Student: The target is a copper-binding protein from Sphingomonadales, possibly a single domain of it: MRSLSLAVCGLLLAGPGFAQSPNWLNARTIEIDMKNFAFVPATITLQRGVPYRLRFVNTAGGGHNFVAKAFFQQASIAPASRSTINKGEVDLGGGESGDVRLVVNRIGTYDVHCSHFMHSIFGMKGKIVVR

The starting design is a 94-residue minibinder: QIIIIIRRFRNRRRFRELIRRMARYGRKFPNLFKNFSGDKDPKEFKKFKKEMMKDIYEFVKENDGMTPELRKEIRDFFKDLPEFVKELLKKLRD

This is the structural model for those sequences.
Amino acid sequence: MRSLSLAVCGLLLAGPGFAQSPNWLNARTIEIDMKNFAFVPATITLQRGVPYRLRFVNTAGGGHNFVAKAFFQQASIAPASRSTINKGEVDLGGGESGDVRLVVNRIGTYDVHCSHFMHSIFGMKGKIVVR
Amino acid sequence: QIIIIIRRFRNRRRFRELIRRMARYGRKFPNLFKNFSGDKDPKEFKKFKKEMMKDIYEFVKENDGMTPELRKEIRDFFKDLPEFVKELLKKLRD
Repeated sequence: MRSLSLAVCGLLLAGPGFAQSPNWLNARTIEIDMKNFAFVPATITLQRGVPYRLRFVNTAGGGHNFVAKAFFQQASIAPASRSTINKGEVDLGGGESGDVRLVVNRIGTYDVHCSHFMHSIFGMKGKIVVR
Repeated sequence: QIIIIIRRFRNRRRFRELIRRMARYGRKFPNLFKNFSGDKDPKEFKKFKKEMMKDIYEFVKENDGMTPELRKEIRDFFKDLPEFVKELLKKLRD
């Protein structure tokens, strides 16, 4: 009875929201370089349920975006990262960078591309594979 | 944004033909630059850029799709294209 009471008390103090919060401090960083006309790496492999920091860096002089609407829609996005995503896109001017911290809960393959004129046709596309 | 504008085009078959023409010529770019030792773009490449930009602008205008943003996007793509091709050739040789 007392051991069970201590366990119940511990659970109540932790709370469901606290227990469900991803460990953003220990998130795994994946750097995504945006170039003319490529994402590097073109394929990103993520584990379901693991917190990641996707660091987007536009090393080109012109603007690029990372269009991943289905992927971002299915992800749990850290509140501080919501402003980096606009309508399922990360949009960076030349030399800019942006961070997105997230957990992906759905296994699958998600297509990504740059929507600037002709960029995807010339190779600026990729995949996010969630295992 | 650009995909949304293009989706509104009345004659999407003609647009796809312009894109295919650009892609076919793009496959020739490495050989064109490989055989040309000058610091500047080959004359044939400059002619291609001028003609393709003209054709694309005309098509976009005919479909009431020209915006300042799309005009800038078309110009920037053709401006950046020579550096892309030169960088690709450099990687293929290394």

Where do they meet?

Tutor: The site centers on a hydrophobic patch of the target: loop residues F37, F117 and M118, and helical I121 and F122. Nearby target loops supply N36, A60, G61, S115 and H116. The binder starts out engaging mainly through helix 4. All structures and binding effects discussed here are computed predictions, not measurements.

Student: Each candidate modifies the baseline, the best binder so far. What about I19V/F59L? I19 in helix 2 rests on target M118, while F59 has no steady target contact.

Tutor: It ranks worse, with no reliable placement on the target. Valine may reach M118 less well, or losing the ring at 59 may loosen the binder's fold.

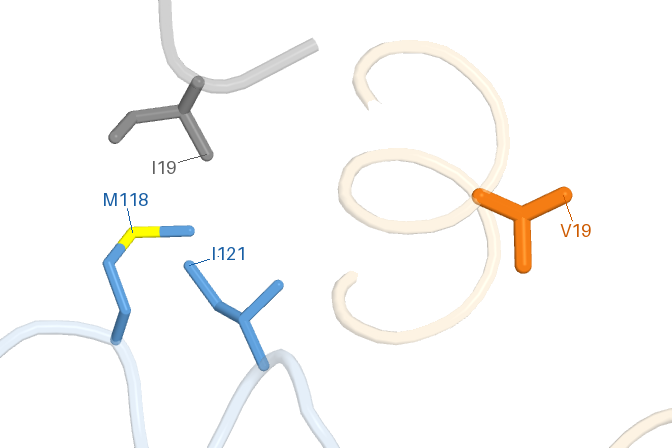
I19V overlaid on the baseline pose near target M118 and I121, with the old side chain gray, the new orange and target residues blue. Dashes in these pictures mark polar contacts in a single prediction; the text counts only contacts that most of the models share.

Student: And M22K/E73W/F77V/E87L? M22 touches target M118, and E73 hydrogen-bonds to target H116 and the F117 backbone. F77 contacts target F37, F117, M118 and F122, while E87 grazes target N36.

Tutor: Predicted binding is reduced, and the pose is uncertain. Adding charge beside the patch, removing a hydrogen-bonding carboxylate and shrinking a central side chain could each contribute.

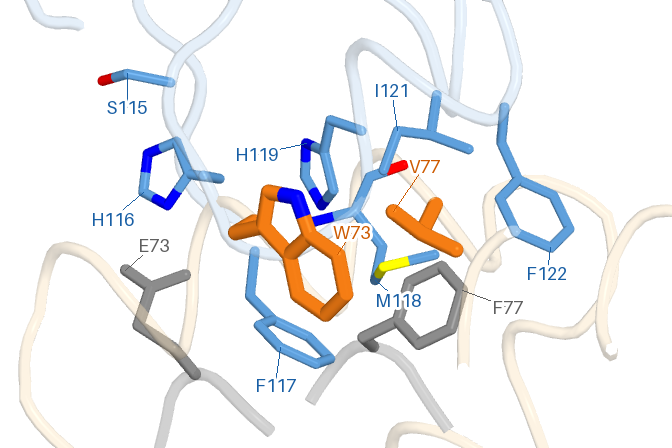
F77V and E73W overlaid on the baseline pose near target residues including H116, F117, M118 and F122.

Student: I2R/M22S/E73N/F84Y changes M22 and E73 again. I2 only brushes target S115 and F117, while F84 lies against target N36, F37 and F122. What happens?

Tutor: This candidate ranks worse and finds no convincing pose. Every substitution except E73N adds polarity, which may suit this oily surface poorly, and asparagine may be too short for glutamate's hydrogen bonds.

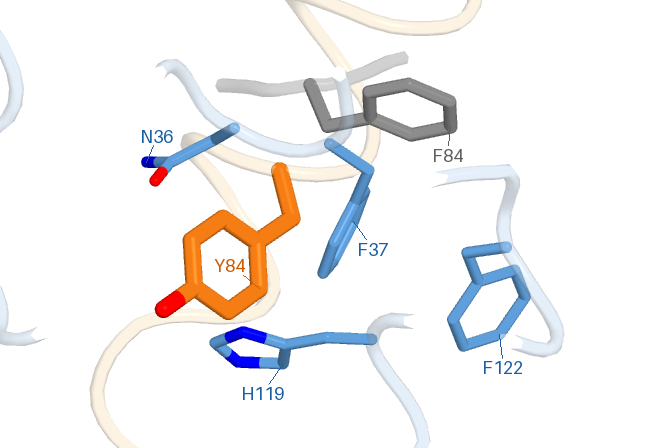
F84Y beside target N36, F37, H119 and F122.

Student: What about L18F/P30V in helix 2, where neither original residue steadily touches the target?

Tutor: It ranks better and becomes the baseline. The pose shifts: F18 meets target F117, binder F29 reaches target F122, and binder M52 gains target M118 as I19 loses it. V30 makes no steady contact. The new aromatic pairing may help, as may removing a proline from a helix, but their effects aren't separated.

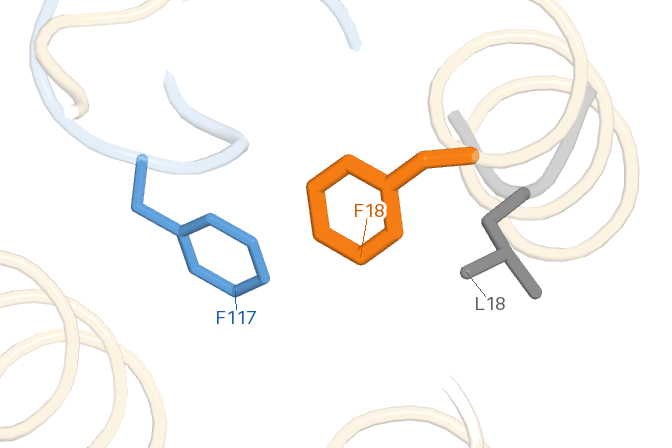
L18F beside target F117, with the earlier binder overlaid on the candidate's pose.

Student: How does M22Y/F77K fare? M22 now contacts target F117 and M118, and F77 still spans the patch.

Tutor: It is predicted to impair binding severely, leaving no dependable pose. Burying lysine's charge among hydrophobic residues is probably costly, and tyrosine may crowd position 22.

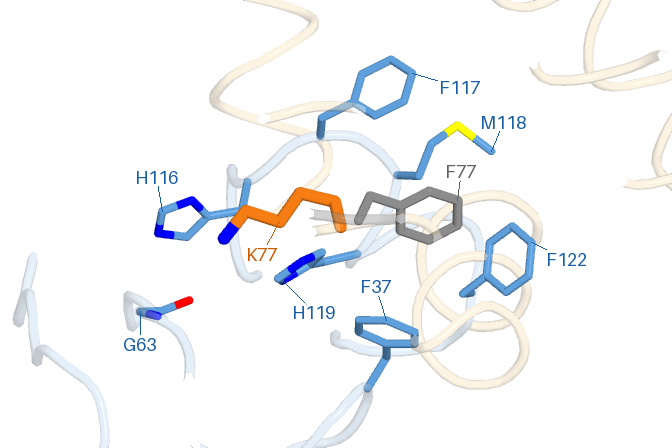
F77K overlaid on the baseline pose near target residues including F37, F117, M118 and F122.

Student: Consider I3L/R10K/Y57R/F84Y. I3 grazes target S120, R10 and Y57 lack steady contacts, and F84 touches target N36, F37 and F122.

Tutor: Predicted binding is essentially unchanged, so the baseline stays. Y84 keeps target F37 and F122 but loses N36, and the other new residues make no steady contact. Keeping an aromatic ring probably preserves the important packing.

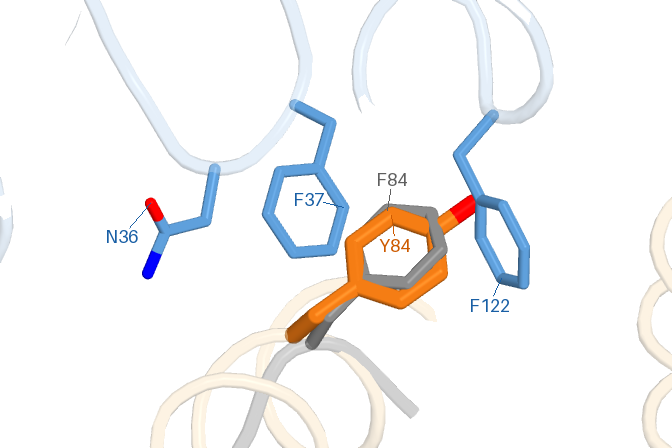
F84Y with target N36, F37 and F122.

Student: And I4N/F77L? I4 in helix 1 leans on target F117, and F77 covers the patch.

Tutor: That ranks far worse, with no trustworthy pose. Leucine is hydrophobic but may not fill the space a ring does. Asparagine at 4 also removes a nonpolar contact, so either could be responsible.

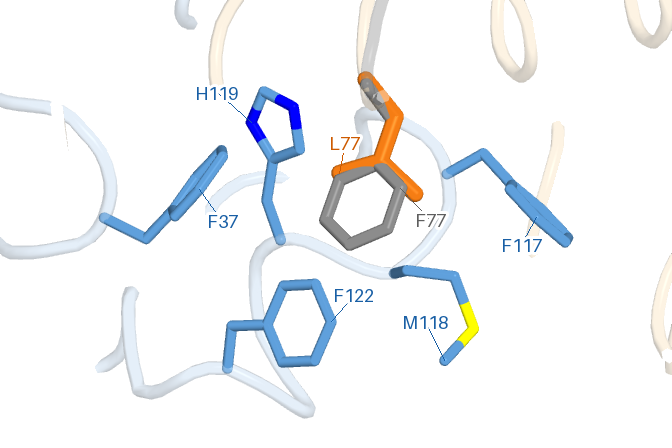
F77L among target F37, F117, M118, H119 and F122.

Student: What does G26N/F84Y do? G26 in helix 2 scarcely reaches target I121, and F84 sits against target N36, F37 and F122.

Tutor: Predicted binding is greatly improved, and both substitutions carry forward. N26 settles against target F122, while Y84 keeps the old ring's partners. Binder I6 gains target F117, and I19 and M22 gain target I121, although M52 stops packing against target M118 and D80 against target N36. Since F84Y appears earlier without a gain, G26N or the pairing is the likelier cause, perhaps by filling space that glycine leaves empty.

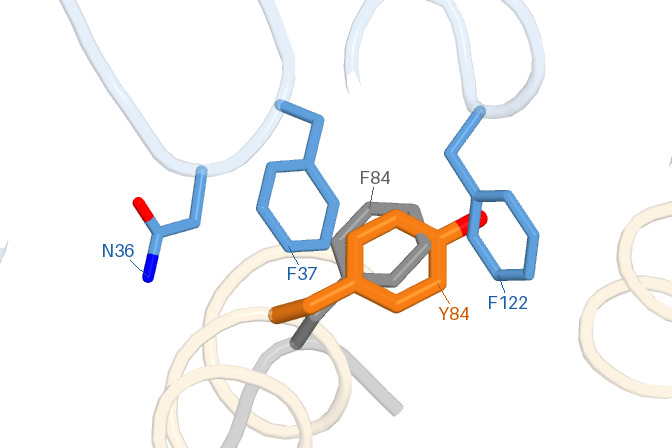
F84Y next to target N36, F37 and F122.

Student: What about Q1D/M52V? Q1 brushes target S115, and M52 in helix 3 now rests on target F122.

Tutor: The candidate ranks far worse and cannot be placed reliably. Short, branched valine may fail to reach F122 and suits helices less than methionine does, though the aspartate's effect isn't separated here.

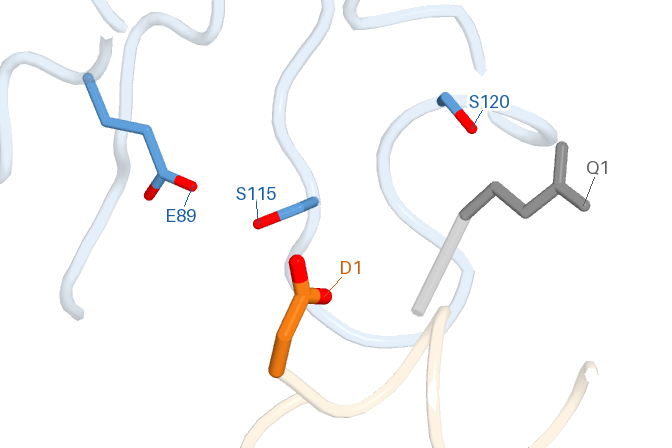
Q1D overlaid on the baseline pose near target E89, S115 and S120.

Student: And Q1I/E83Y? Q1 has only that light contact, while E83 in helix 4 touches target A60 and hydrogen-bonds to target N36 and the G61 backbone.

Tutor: Predicted binding is sharply reduced, with no clear pose. A bulky tyrosine probably cannot reproduce glutamate's hydrogen bonds to these loops, although Q1I may contribute.

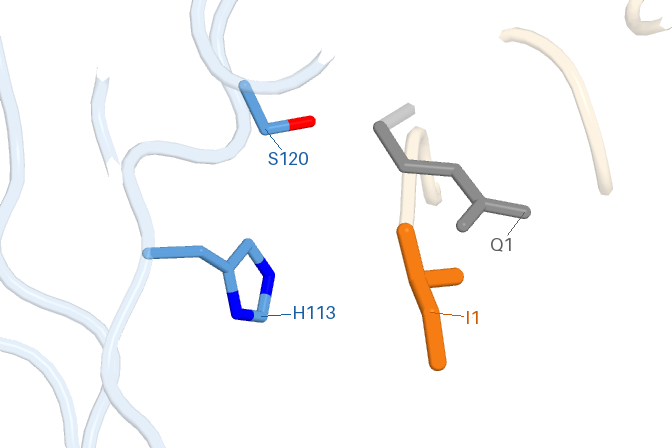
Q1I near target H113 and S120.

Student: N26D/F29A changes two helix 2 residues that both contact target F122. What follows?

Tutor: It ranks far worse. D26 still touches F122 and binder L81 joins it, but A29 loses contact. Binder D80 loses its backbone hydrogen bond to target N36, and E83 releases target A60 and G61. Placing charge beside F122, removing a ring, or both may unsettle the wider interface.

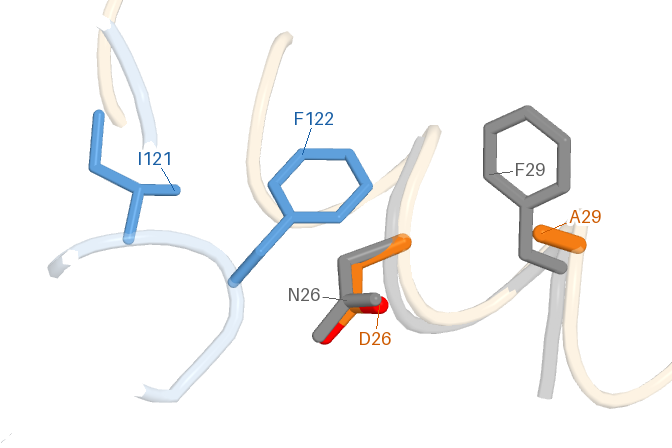
N26D and F29A beside target I121 and F122.

Student: How about N26Q/I56L/I74N/Y84R? N26 touches target F122, I56 and I74 touch target F117, and Y84 meets target N36, F37 and F122.

Tutor: Together they are predicted to impair binding greatly, and the pose is unresolved. Asparagine and arginine put polar groups where hydrophobic packing seems needed, but no single substitution can be blamed.

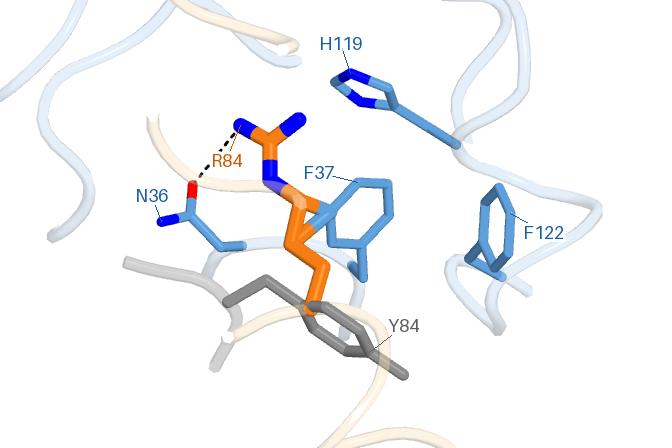
Y84R near target N36, F37, H119 and F122.

Student: And F29L/E73P? F29 contacts target F122, while E73 packs against and hydrogen-bonds to target H116 and F117.

Tutor: This ranks far worse. L29 hardly reaches F122, and P73 touches F117 without either hydrogen bond. Target F117 gains binder F18 but loses I2 and I6. Proline removes the carboxylate and may distort helix 4, while leucine probably covers F122 less well.

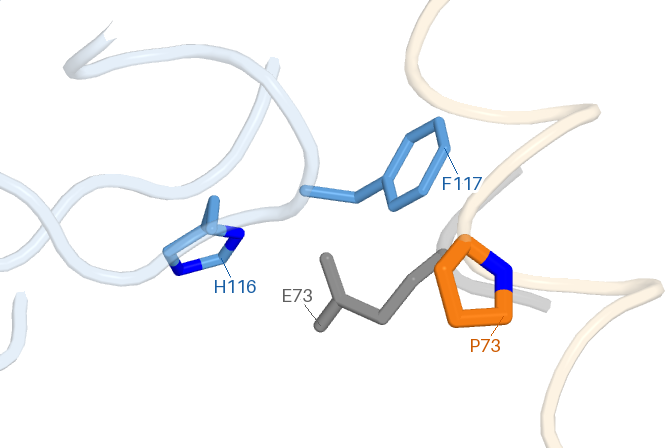
E73P with target H116 and F117.

Student: What happens with Q1D/I19V/F45Y/E58K? Q1 grazes target S115, I19 contacts target I121, and F45 and E58 in helix 3 have no steady target partner.

Tutor: Predicted binding is improved, making this the baseline. V19 keeps I121, and the other three make no steady contact, so the contacts don't explain the gain. Q1D and I19V are tolerated here, which casts some suspicion on their earlier companions, M52V and F59L.

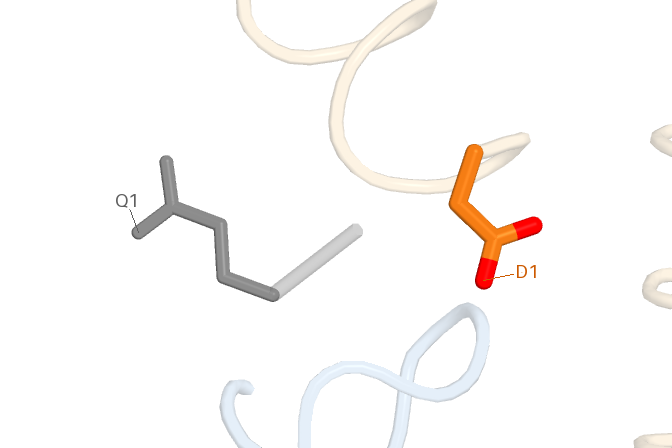
Q1D with the earlier binder overlaid on the candidate's pose and no target residue close enough to draw.

Student: What about I3F/M52V? I3 lightly touches target S115 and H116, and M52 lies on target F122.

Tutor: It ranks far worse. F3 only skims target S120, V52 loses contact, and binder F18 replaces I6 against target F117. Both candidates containing M52V suffer large predicted losses, suggesting that methionine's reach matters, although neither isolates it.

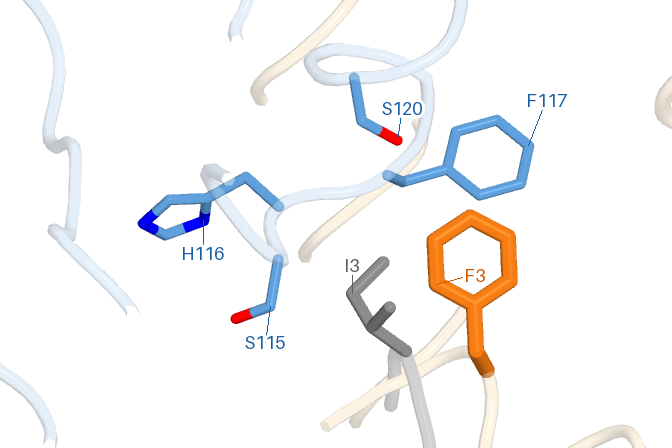
I3F near target S115, H116, F117 and S120.

Student: And N26H/M52P/L70M/F77L? N26 and M52 contact target F122, L70 contacts target F117, and F77 bridges target F37, M118 and F122.

Tutor: Predicted binding is heavily reduced, and no credible pose emerges. Three partners of F122 change at once, and proline may also disrupt helix 3.

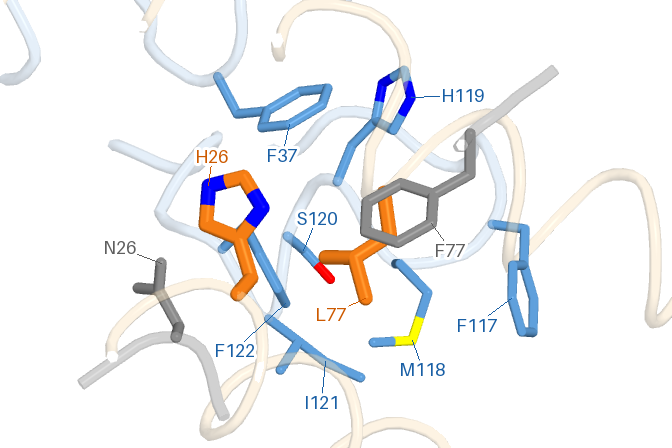
F77L and N26H overlaid on the baseline pose near target residues including F37, M118 and F122.

Student: How does Y25H/L81I do? Y25 in helix 2 has no steady target contact, and L81 in helix 4 just brushes target F37 and F122.

Tutor: It ranks worse. I81 packs against F37, and binder F18 and F48 gain target M118 and F122, respectively. However, F29 leaves target F122, and E73 loses its packing against target H116. Histidine might alter how helix 2 sits within the binder.

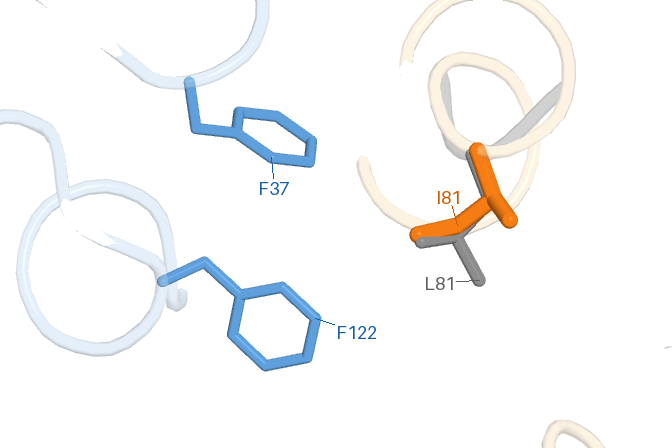
L81I beside target F37 and F122.

Student: I5F/L81I pairs that same substitution with one at I5, which lacks steady target contact. What is the result?

Tutor: Predicted binding is about unchanged, and the baseline stays. Neither new residue holds a target contact, and binder I6 loses target F117. L81I seems tolerable, pointing toward Y25H as the likelier problem in the previous candidate.

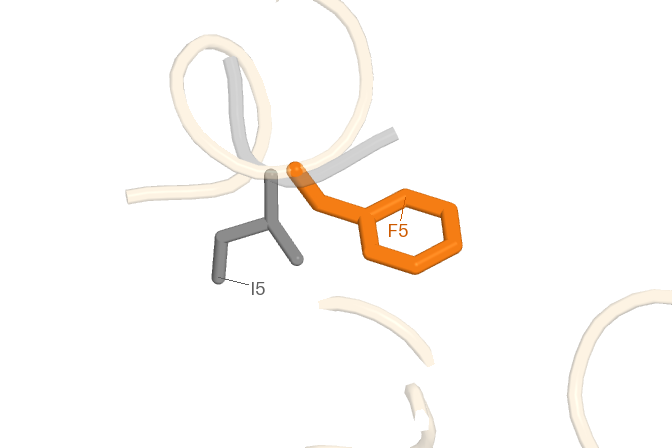
I5F, with no target residue close enough to draw.

Student: And M22F/N26F? M22 touches target M118 and I121, and N26 touches target F122.

Tutor: The pair is predicted to impair binding strongly. The pose shifts, with both rings meeting target F122 and F22 also touching target M118. Binder L81 gains F122 as F29 and M52 lose it, and F18 replaces I6 at target F117. The added bulk probably displaces well-fitted neighbors, even though its chemistry matches the patch.

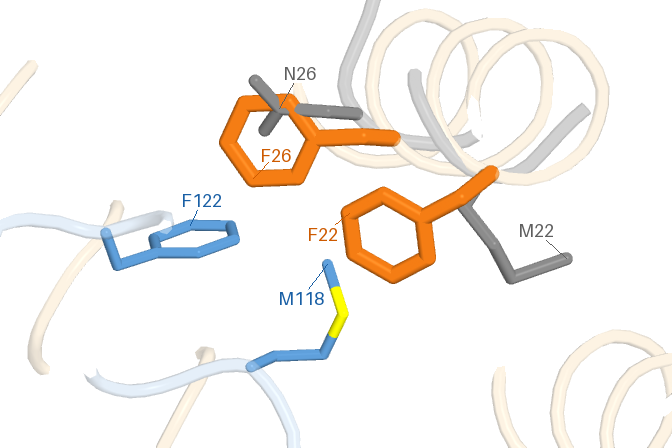
M22F and N26F near target M118 and F122, with the earlier binder overlaid on the candidate's pose.

Student: Which design ranks best overall?

Tutor: The one carrying Q1D/L18F/I19V/G26N/P30V/F45Y/E58K/F84Y ranks far better than the start and has a confidently predicted interface. Its sequence is: DIIIIIRRFRNRRRFREFVRRMARYNRKFVNLFKNFSGDKDPKEYKKFKKEMMKDIYKFVKENDGMTPELRKEIRDFFKDLPEYVKELLKKLRD

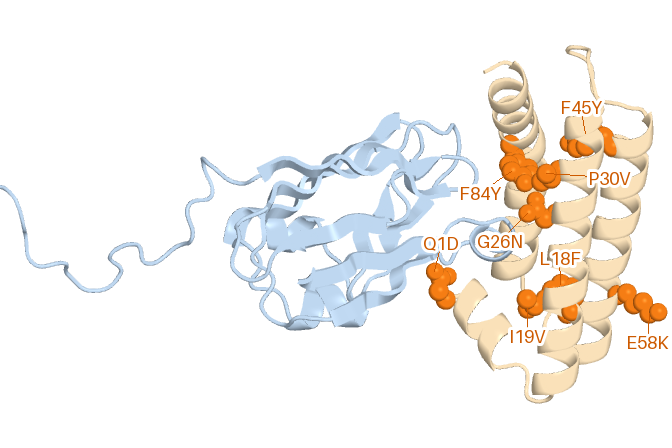
The whole final complex, with the target pale blue, the binder pale orange and side chains that differ from the start as orange spheres.

Student: So what does this target want from a binder?

Tutor: The predictions favor a closely fitted hydrophobic surface with hydrogen bonds at its edges. Aromatic F77 and Y84 on the binder cover target F37 and F122. Small, neutral N26, aromatic F29 and long, flexible M52 also surround target F122. Aliphatic I6, I56, L70 and I74 gather around target F117, while V19 and M22 meet target I121, with M22 also reaching target M118.

At the edges, the predictions favor glutamate at binder position 73, bonding to target H116 and the F117 backbone, and at 83, bonding to target N36 and the G61 backbone. Binder D80 adds a backbone hydrogen bond with target N36.

Because the substitutions come in groups, preferences at single positions remain inferences. With that caution, the predictions favor keeping charge out of binder positions 22, 26, 77 and 84, and avoiding smaller side chains at 29, 52 and 77, bulky rings at 22 and 26, and new prolines in the contacting helices.